# Nanobody design against a bacterial monooxygenase reductase

The surface covered by the binder took in a helix near the target's N-terminus, several strands, a second short helix with its adjoining loop, and a tyrosine-bearing stretch toward the C-terminus. The target was the reductase component of bacterial 3-hydroxy-9,10-secoandrosta-1,3,5(10)-triene-9,17-dione monooxygenase, and the binder was a 116-residue nanobody.

Target sequence: MTQAFDPQQFRAALGQFATGIAVVTAVGPEGRPAGVTVNSFASVSLDPPLVLWCLAHKAATMPVFQAAGHFAVNILAADQVEFSNRFALPQADRFAGVDWTPGLGGAPLLDGCCARLECRAETRHGAGDHVIFVGRVERLAREERPPLIYHASRYGALAELPAAPKVAQTPM

Starting nanobody: QLQLVESGGGLVQAGGSLRLSCTASGSTGNAGWFRQGPGKEREFVAYINFNNGITYYADSVKGRFTISRDNAKNTLYLQMNSLKSEDTAVYYCAAQDPYFPEYFVWGKGTRVTVSS

Backbone model:
């Protein structure tokens, strides 16, 4: 199929859209934890409370997430780059040495996140080379921590926009 | 079109050292080294964050390998010391994708053979 752009051009254009980063976790059939770094998280609905995220068909964790009845969305804080790298990079055991606690359905909860959304798996939708996972949020926790940002192959942090310059006030 | 070219591979005796280089055709973000041994899956070796230079290493290489970068030369390095036969592999340079944090742009690889 011929297109006006190639895959590198597409990904570079997508990379201009700054995102947060999450680690999505679940447990497999034998209770083995699984997790994957994604930035494809989005809100879907307030009532019912739905979110989505996307995973490539070829991801090693796909069989776990296809079968899981629950998953957790662990929204990373700016000081959690190590978790982002750990769950993005190919490794034999991503959970080795990781402190976590079981959430709903046994889904691993990572400590120190900006927020954790504990979801019941609602629906799954194939879309090209990815699957869209929709979850119904059943439990959540929020910490007021600076979020981790991903932009154009780089990790960053939020900065507030500069304050507007002050103007001279006219005396009354 | 980012291109990555590794160099510095070769034959070395156990206990020896090698330094691998990866030259990029343009500026990169986060980047790292991976390797694939005979009959094995590709595995993570070392990674360096662009912003703050914080490094990450596989347990099997901690204390023996050091990743670094030279931004003026668009070059990534892997210093490999105290080499062991199990370090024999094709070593790949990788740059993280602009949008998908779990995807990488890969170099062609450079072979490292550690003899006893």

All structures, and every verdict on whether binding rose, fell or held, were computed rather than measured. Numbering is sequential along each chain, without an antibody scheme, and residues belong to the binder unless marked as the target's.

## 1. Positions 27, 50 and 102

Glutamine in place of both Ser27 and Phe50, with leucine in place of Glu102, was predicted to weaken binding relative to the starting design. Phe50, in the CDR2 loop, had rested against target Arg154, and Glu102, in CDR3, against target Ala88, while Ser27 had no steady partner. The variant could not be placed reliably, leaving the cause unclear.

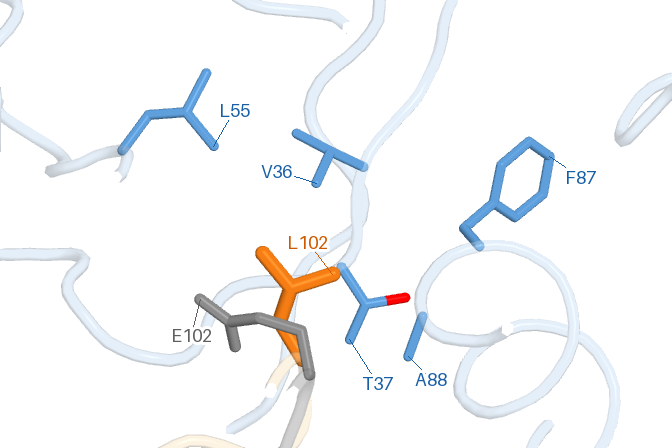
Leucine in place of Glu102, with the old side chain gray, the new one orange, and target residues, including Thr37 and Ala88, blue. Throughout, dashed lines are the polar contacts of just the one model drawn; only those that persist from model to model count as bonds in the text.

## 2. Positions 49, 50 and 98

Methionine in place of Asn49, histidine in place of Phe50 and leucine in place of Pro98 were computed to be roughly neutral. Met49 reached target Val81, and His50 hydrogen-bonded to target Arg154. Leu98 kept the backbone bond to target Ser153 but lost the one to target Ala152. Gains and losses may have cancelled, and the starting design remained the running best.

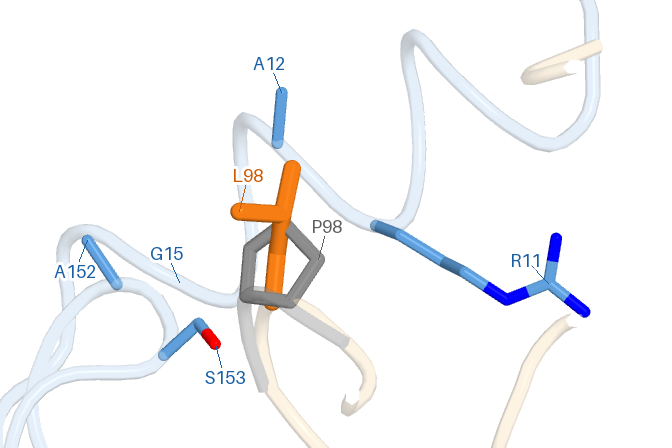
Leucine in place of Pro98, near target Arg11, Ala152 and Ser153.

## 3. Positions 29, 30 and 101

Histidine in place of Gly29, glutamate in place of Asn30 and aspartate in place of Pro101 were expected to reduce affinity sharply. In CDR1, Gly29 had only grazed the target, while Asn30 had bonded through its backbone to target Ser153. Pro101 had nestled against target Thr37, Asn39 and Tyr150. Burying a charge there could be costly, though no dependable complex emerged to support that inference.

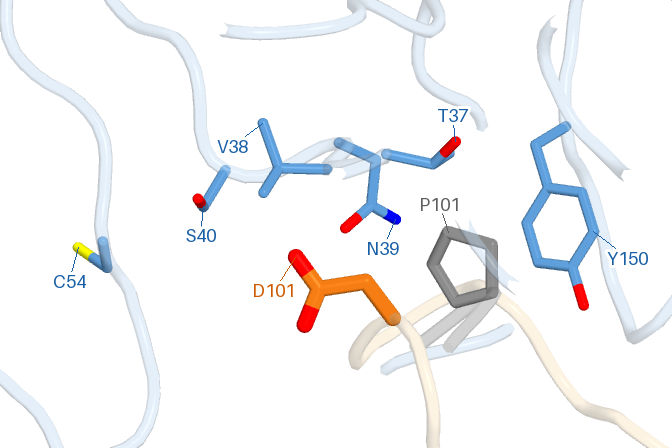
Aspartate in place of Pro101, overlaid on the earlier pose beside target Thr37, Asn39 and Tyr150.

## 4. Positions 28, 50 and 96

Aspartate in place of Thr28, glutamine in place of Phe50 and isoleucine in place of Gln96 were computed to be strongly unfavorable. Thr28 had been marginal, but Gln96 had lain against target Tyr150, its backbone bonded to target Ser153. A branched isoleucine might have distorted the base of CDR3. However, the variant's placement was uncertain, and Gln50 had now appeared in two setbacks.

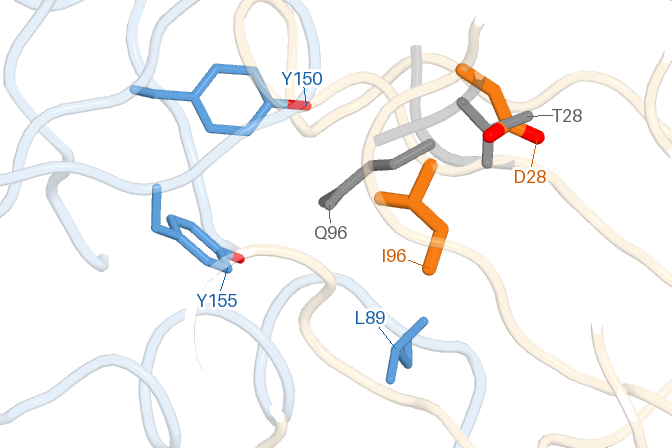
Isoleucine in place of Gln96 and aspartate in place of Thr28, overlaid on the earlier pose with target Leu89, Tyr150 and Tyr155.

## 5. Positions 50, 100, 101 and 102

Leucine in place of Phe50, tyrosine in place of Phe100, isoleucine in place of Pro101 and asparagine in place of Glu102 were predicted to strengthen binding. Ile101 kept proline's partners and added target Ile21, Val38 and Tyr155. It also made a backbone hydrogen bond to target Asn39, plausibly using the amide hydrogen that proline lacks.

Tyr100 extended to target His130, Asn102 bonded to the backbone of target Thr37, and Leu50 still leaned on target Arg154. Fuller packing and added hydrogen bonds probably helped, though no replacement was isolated. All four entered the new running best.

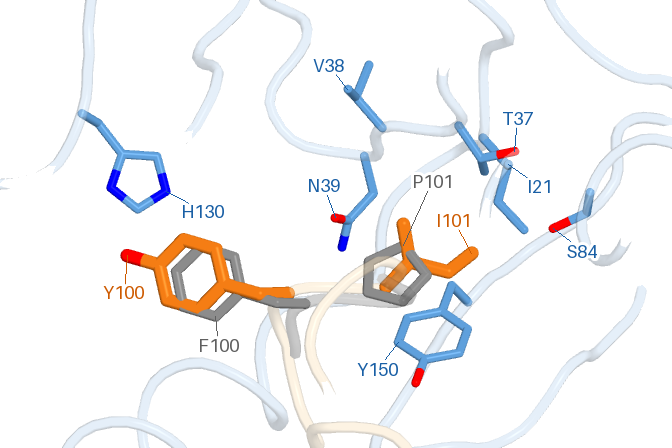
Isoleucine in place of Pro101 and tyrosine in place of Phe100, with target Ile21, Asn39, His130 and Tyr150.

## 6. Positions 30, 50 and 56

Aspartate in place of Asn30, valine in place of Leu50 and serine in place of Tyr56 were expected to reduce affinity. Position 30 lost its hold on target Ser153 and Tyr155, Val50 no longer lay against target Arg154, and Ser56 lost touch with target Glu82. The framework residues Phe34 and Phe44 also left target Leu89, suggesting that the whole nanobody had shifted.

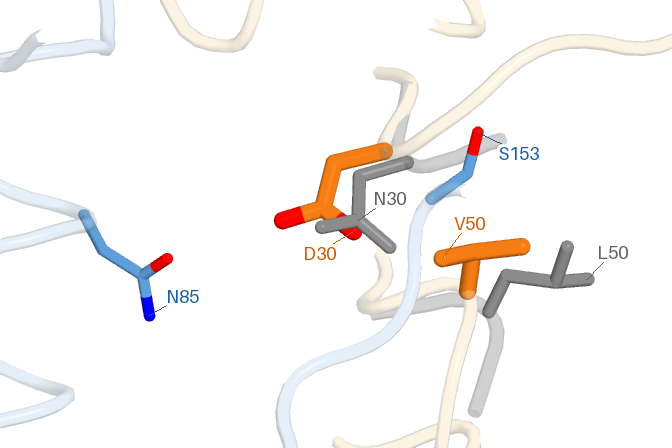
Aspartate in place of Asn30 and valine in place of Leu50, near target Asn85 and Ser153, with the old binder overlaid on the new pose.

## 7. Positions 30, 51 and 101

Tryptophan in place of Asn30, leucine in place of Asn51 and asparagine in place of Ile101 were predicted to weaken binding greatly. No trustworthy arrangement was found. Leucine could not reproduce the side-chain hydrogen bonds from Asn51 to target Arg154 and Tyr155, and a polar Asn101 probably suited isoleucine's largely nonpolar niche poorly.

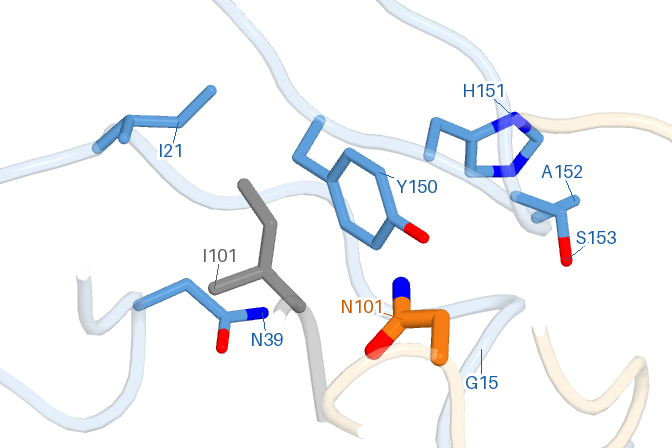
Asparagine in place of Ile101, overlaid on the earlier pose among target Ile21, Asn39 and Tyr150.

## 8. Positions 51, 98, 99 and 102

Tryptophan in place of Asn51, leucine in place of Pro98, phenylalanine in place of Tyr99 and valine in place of Asn102 were computed to be highly unfavorable. Both asparagines had supplied hydrogen bonds, and Tyr99 had covered target Leu14 and Gly15. Leu98 had been tolerated in variant 2, so the other replacements seemed likelier causes, but the modelled complex was too uncertain to tell.

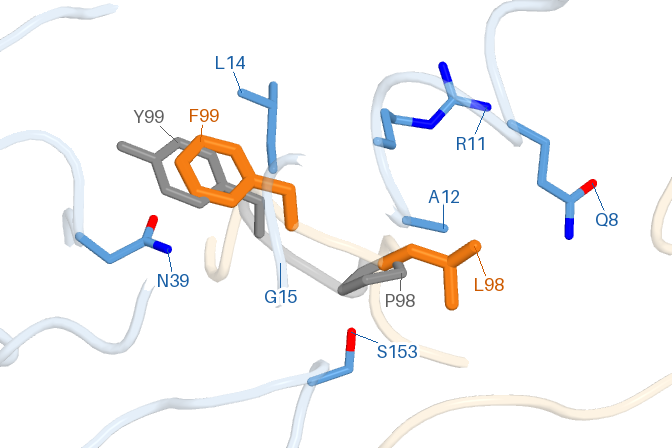
Phenylalanine in place of Tyr99 and leucine in place of Pro98, beside target Arg11, Leu14 and Gly15.

## 9. Positions 97, 99 and 102

Asparagine in place of both Asp97 and Tyr99, with leucine in place of Asn102, was expected to reduce affinity steeply. These replacements removed the charge paired with target Arg11, the ring over target Leu14 and the amide bonded to target Thr37. Any of those losses might explain why the variant found no convincing binding position.

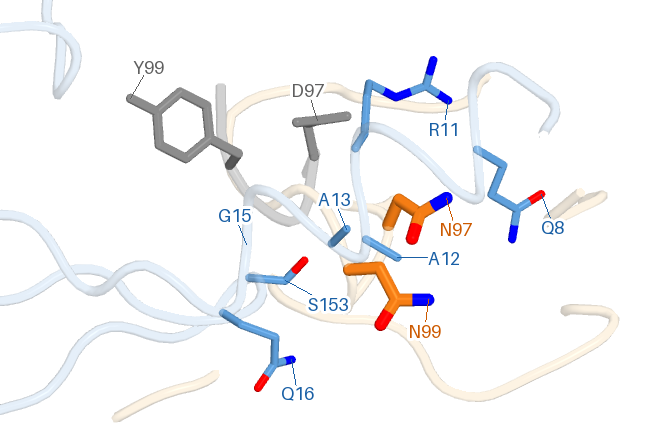
Asparagine in place of Tyr99 and Asp97, overlaid on the earlier pose near target Arg11, Ala12 and Gly15.

## 10. Positions 49, 51 and 103

Aspartate in place of both Asn49 and Asn51, with glutamate in place of Tyr103, was computed to be favorable. Asp51 traded asparagine's hydrogen bonds for a salt bridge with target Arg154. Glu103 hydrogen-bonded to target His130, where tyrosine had made no lasting contact.

Asp49 only brushed target Tyr155, and Asn30 lost its backbone bond to target Ser153. Pairing acids with arginine and histidine apparently outweighed such losses, and this variant became the running best.

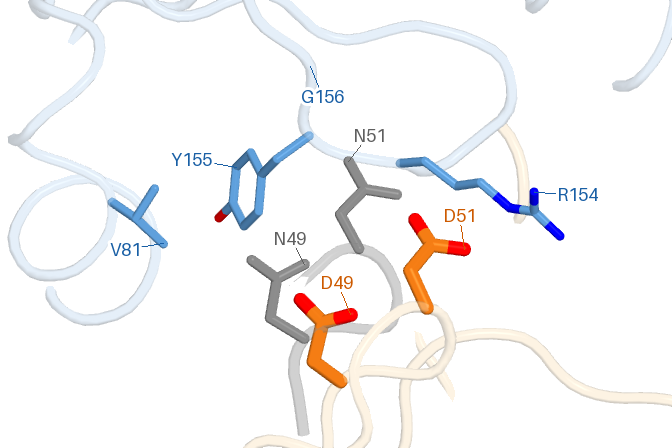
Aspartate in place of Asn51 and Asn49, near target Val81, Arg154 and Tyr155.

## 11. Positions 51, 55 and 101

Serine in place of Asp51, isoleucine in place of Thr55 and proline in place of Ile101 were predicted to leave binding about the same. The salt bridge to target Arg154 and position 101's backbone bond to target Asn39 disappeared, while Ile55 found no partner. Restored backbone bonds from Leu2 to target Gln8 and from Asn30 to target Ser153 may have compensated. The running best was unchanged.

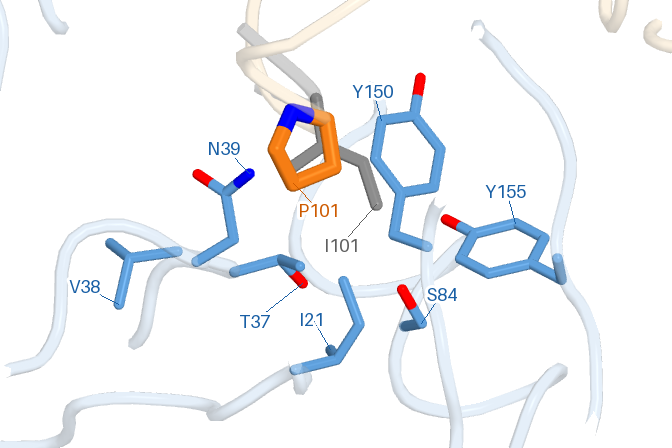
Proline in place of Ile101, among target Ile21, Thr37, Asn39 and Tyr150.

## 12. Positions 51, 102 and 103

Asparagine in place of Asp51, tyrosine in place of Asn102 and isoleucine in place of Glu103 were expected to make little difference to affinity. Tyr102 spread across target Val36, Thr37, Val38, Leu55 and Ala88 and bonded to the backbone of target Ala56. That gain was perhaps offset by losing both the salt bridge to target Arg154 and the bond to target His130. None of the replacements was kept.

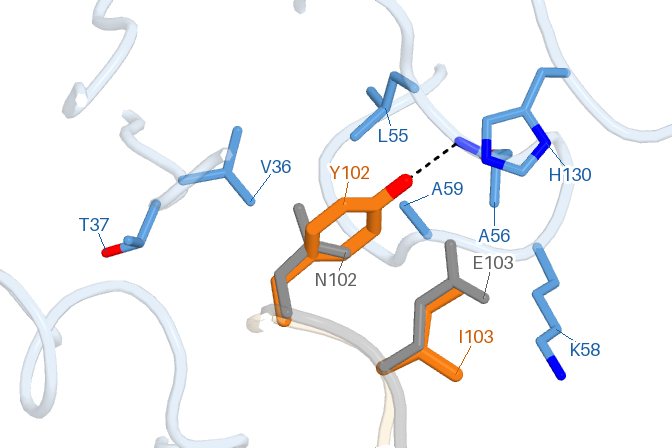
Tyrosine in place of Asn102 and isoleucine in place of Glu103, with target Val36, Ala56, Lys58 and His130.

## 13. Positions 30, 52 and 104

Alanine in place of Asn30, glycine in place of Asn52 and tryptophan in place of Phe104 were expected to enhance affinity. Trp104 preserved the packing against target Leu89 and Pro90 and added a hydrogen bond to the backbone of target Ala88, which an indole ring can donate and a phenyl ring cannot.

That was the most visible explanation, although Ala30 and Gly52, without steady contacts of their own, may have helped by reshaping their loops. All three passed into the running best.

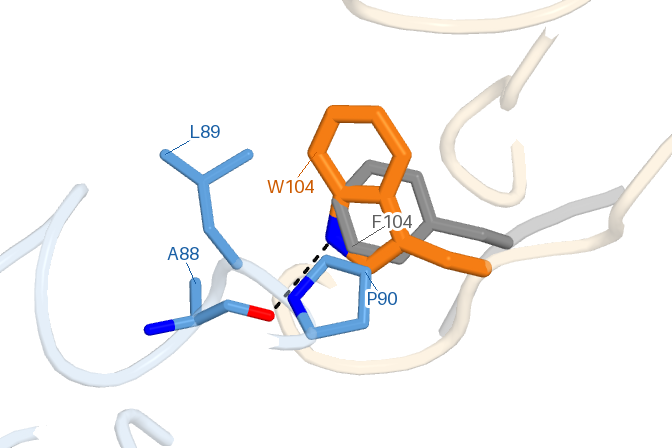
Tryptophan in place of Phe104, beside target Ala88, Leu89 and Pro90.

## 14. Positions 51, 101 and 104

Lysine in place of Asp51, methionine in place of Ile101 and proline in place of Trp104 were predicted to weaken binding severely. With no reliable complex, the reasons could only be inferred. Lysine might have repelled target Arg154, proline removed the indole beside target Leu89, and flexible methionine might have fitted less snugly against target Tyr150.

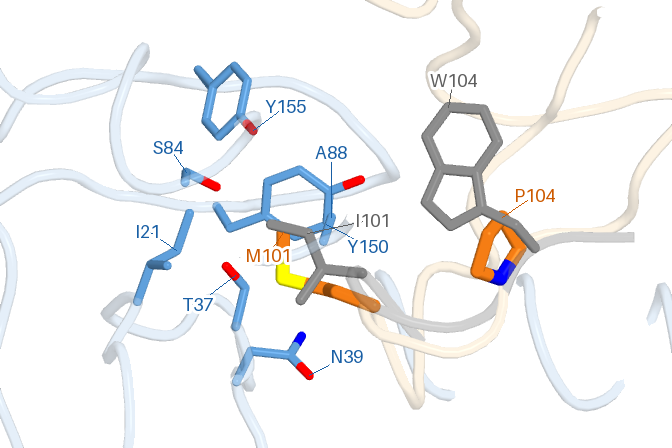
Methionine in place of Ile101 and proline in place of Trp104, with target Thr37, Ala88 and Tyr150.

## 15. Positions 56, 100 and 101

Isoleucine in place of Tyr56, phenylalanine in place of Tyr100 and valine in place of Ile101 were computed to be unfavorable. Position 56 still skimmed target Asn85, and Phe100 still met target His130. Val101 kept its backbone bond and touched target Ile21 instead of target Tyr155. These small differences did not clearly explain the outcome.

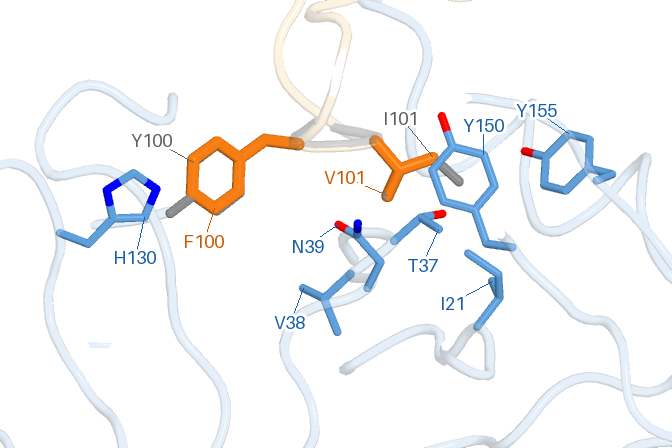
Valine in place of Ile101 and phenylalanine in place of Tyr100, with target Ile21, His130 and Tyr155.

## 16. Positions 51, 101 and 104

Asparagine in place of Asp51, proline in place of Ile101 and phenylalanine in place of Trp104 were predicted to weaken binding by a wide margin. Restoring these starting residues removed the salt bridge to target Arg154, hydrogen bonds to target Asn39 and Ala88, and packing against target Val38 and Tyr155. Asn51 and Pro101 had each appeared in a neutral variant, so the losses may have accumulated here without compensation.

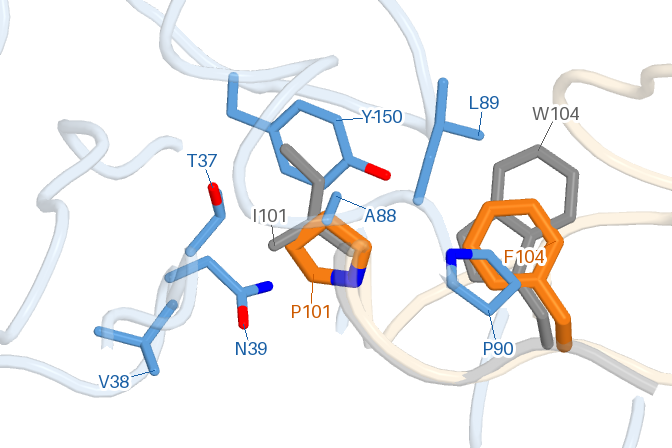
Proline in place of Ile101 and phenylalanine in place of Trp104, with target Asn39, Ala88, Leu89 and Tyr150.

## The resulting design and the target's preferences

Variant 13 was the best overall, combining the replacements from variants 5, 10 and 13. Its interface was modelled with confidence, and it was computed to be far more favorable than the start.

Final nanobody: QLQLVESGGGLVQAGGSLRLSCTASGSTGAAGWFRQGPGKEREFVAYIDLDGGITYYADSVKGRFTISRDNAKNTLYLQMNSLKSEDTAVYYCAAQDPYYINEWVWGKGTRVTVSS

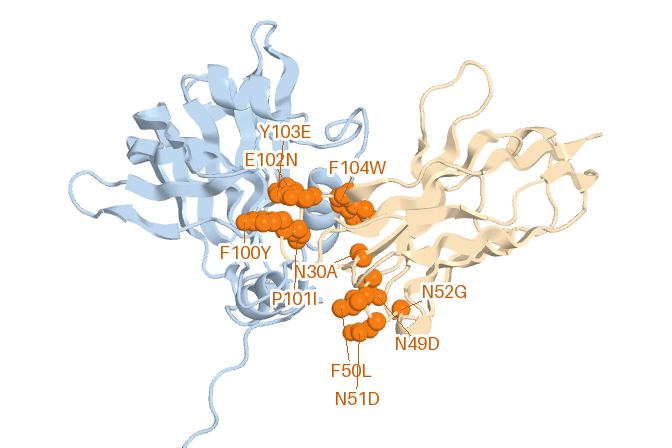
The whole final complex, with the target pale blue, the binder pale orange and side chains that differ from the start as orange spheres.

The predictions favored an interface carried mainly by CDR3. At its center, they preferred a branched hydrophobic residue, Ile101, lying against target Thr37, Val38, Tyr150 and Tyr155 with its backbone bonded to target Asn39. Around it, Asp97 paired with target Arg11, Tyr99 covered target Leu14 and Gly15, and Tyr100 and Glu103 engaged target His130. They also favored a hydrogen-bonding side chain at 102, asparagine or possibly tyrosine, and an aromatic donor, Trp104, beside target Ala88 to Pro90. In CDR2, Leu50 and Asp51 offered target Arg154 both nonpolar packing and an opposite charge.

The predictions argued against aspartate or asparagine at 101, leucine or valine at 102, glutamine at 50, and lysine or bulky nonpolar residues at 51. Variants that gave up Asp97, Tyr99 or Trp104 also fared poorly. Every variant combined several replacements, so these preferences remain inferences from computed patterns.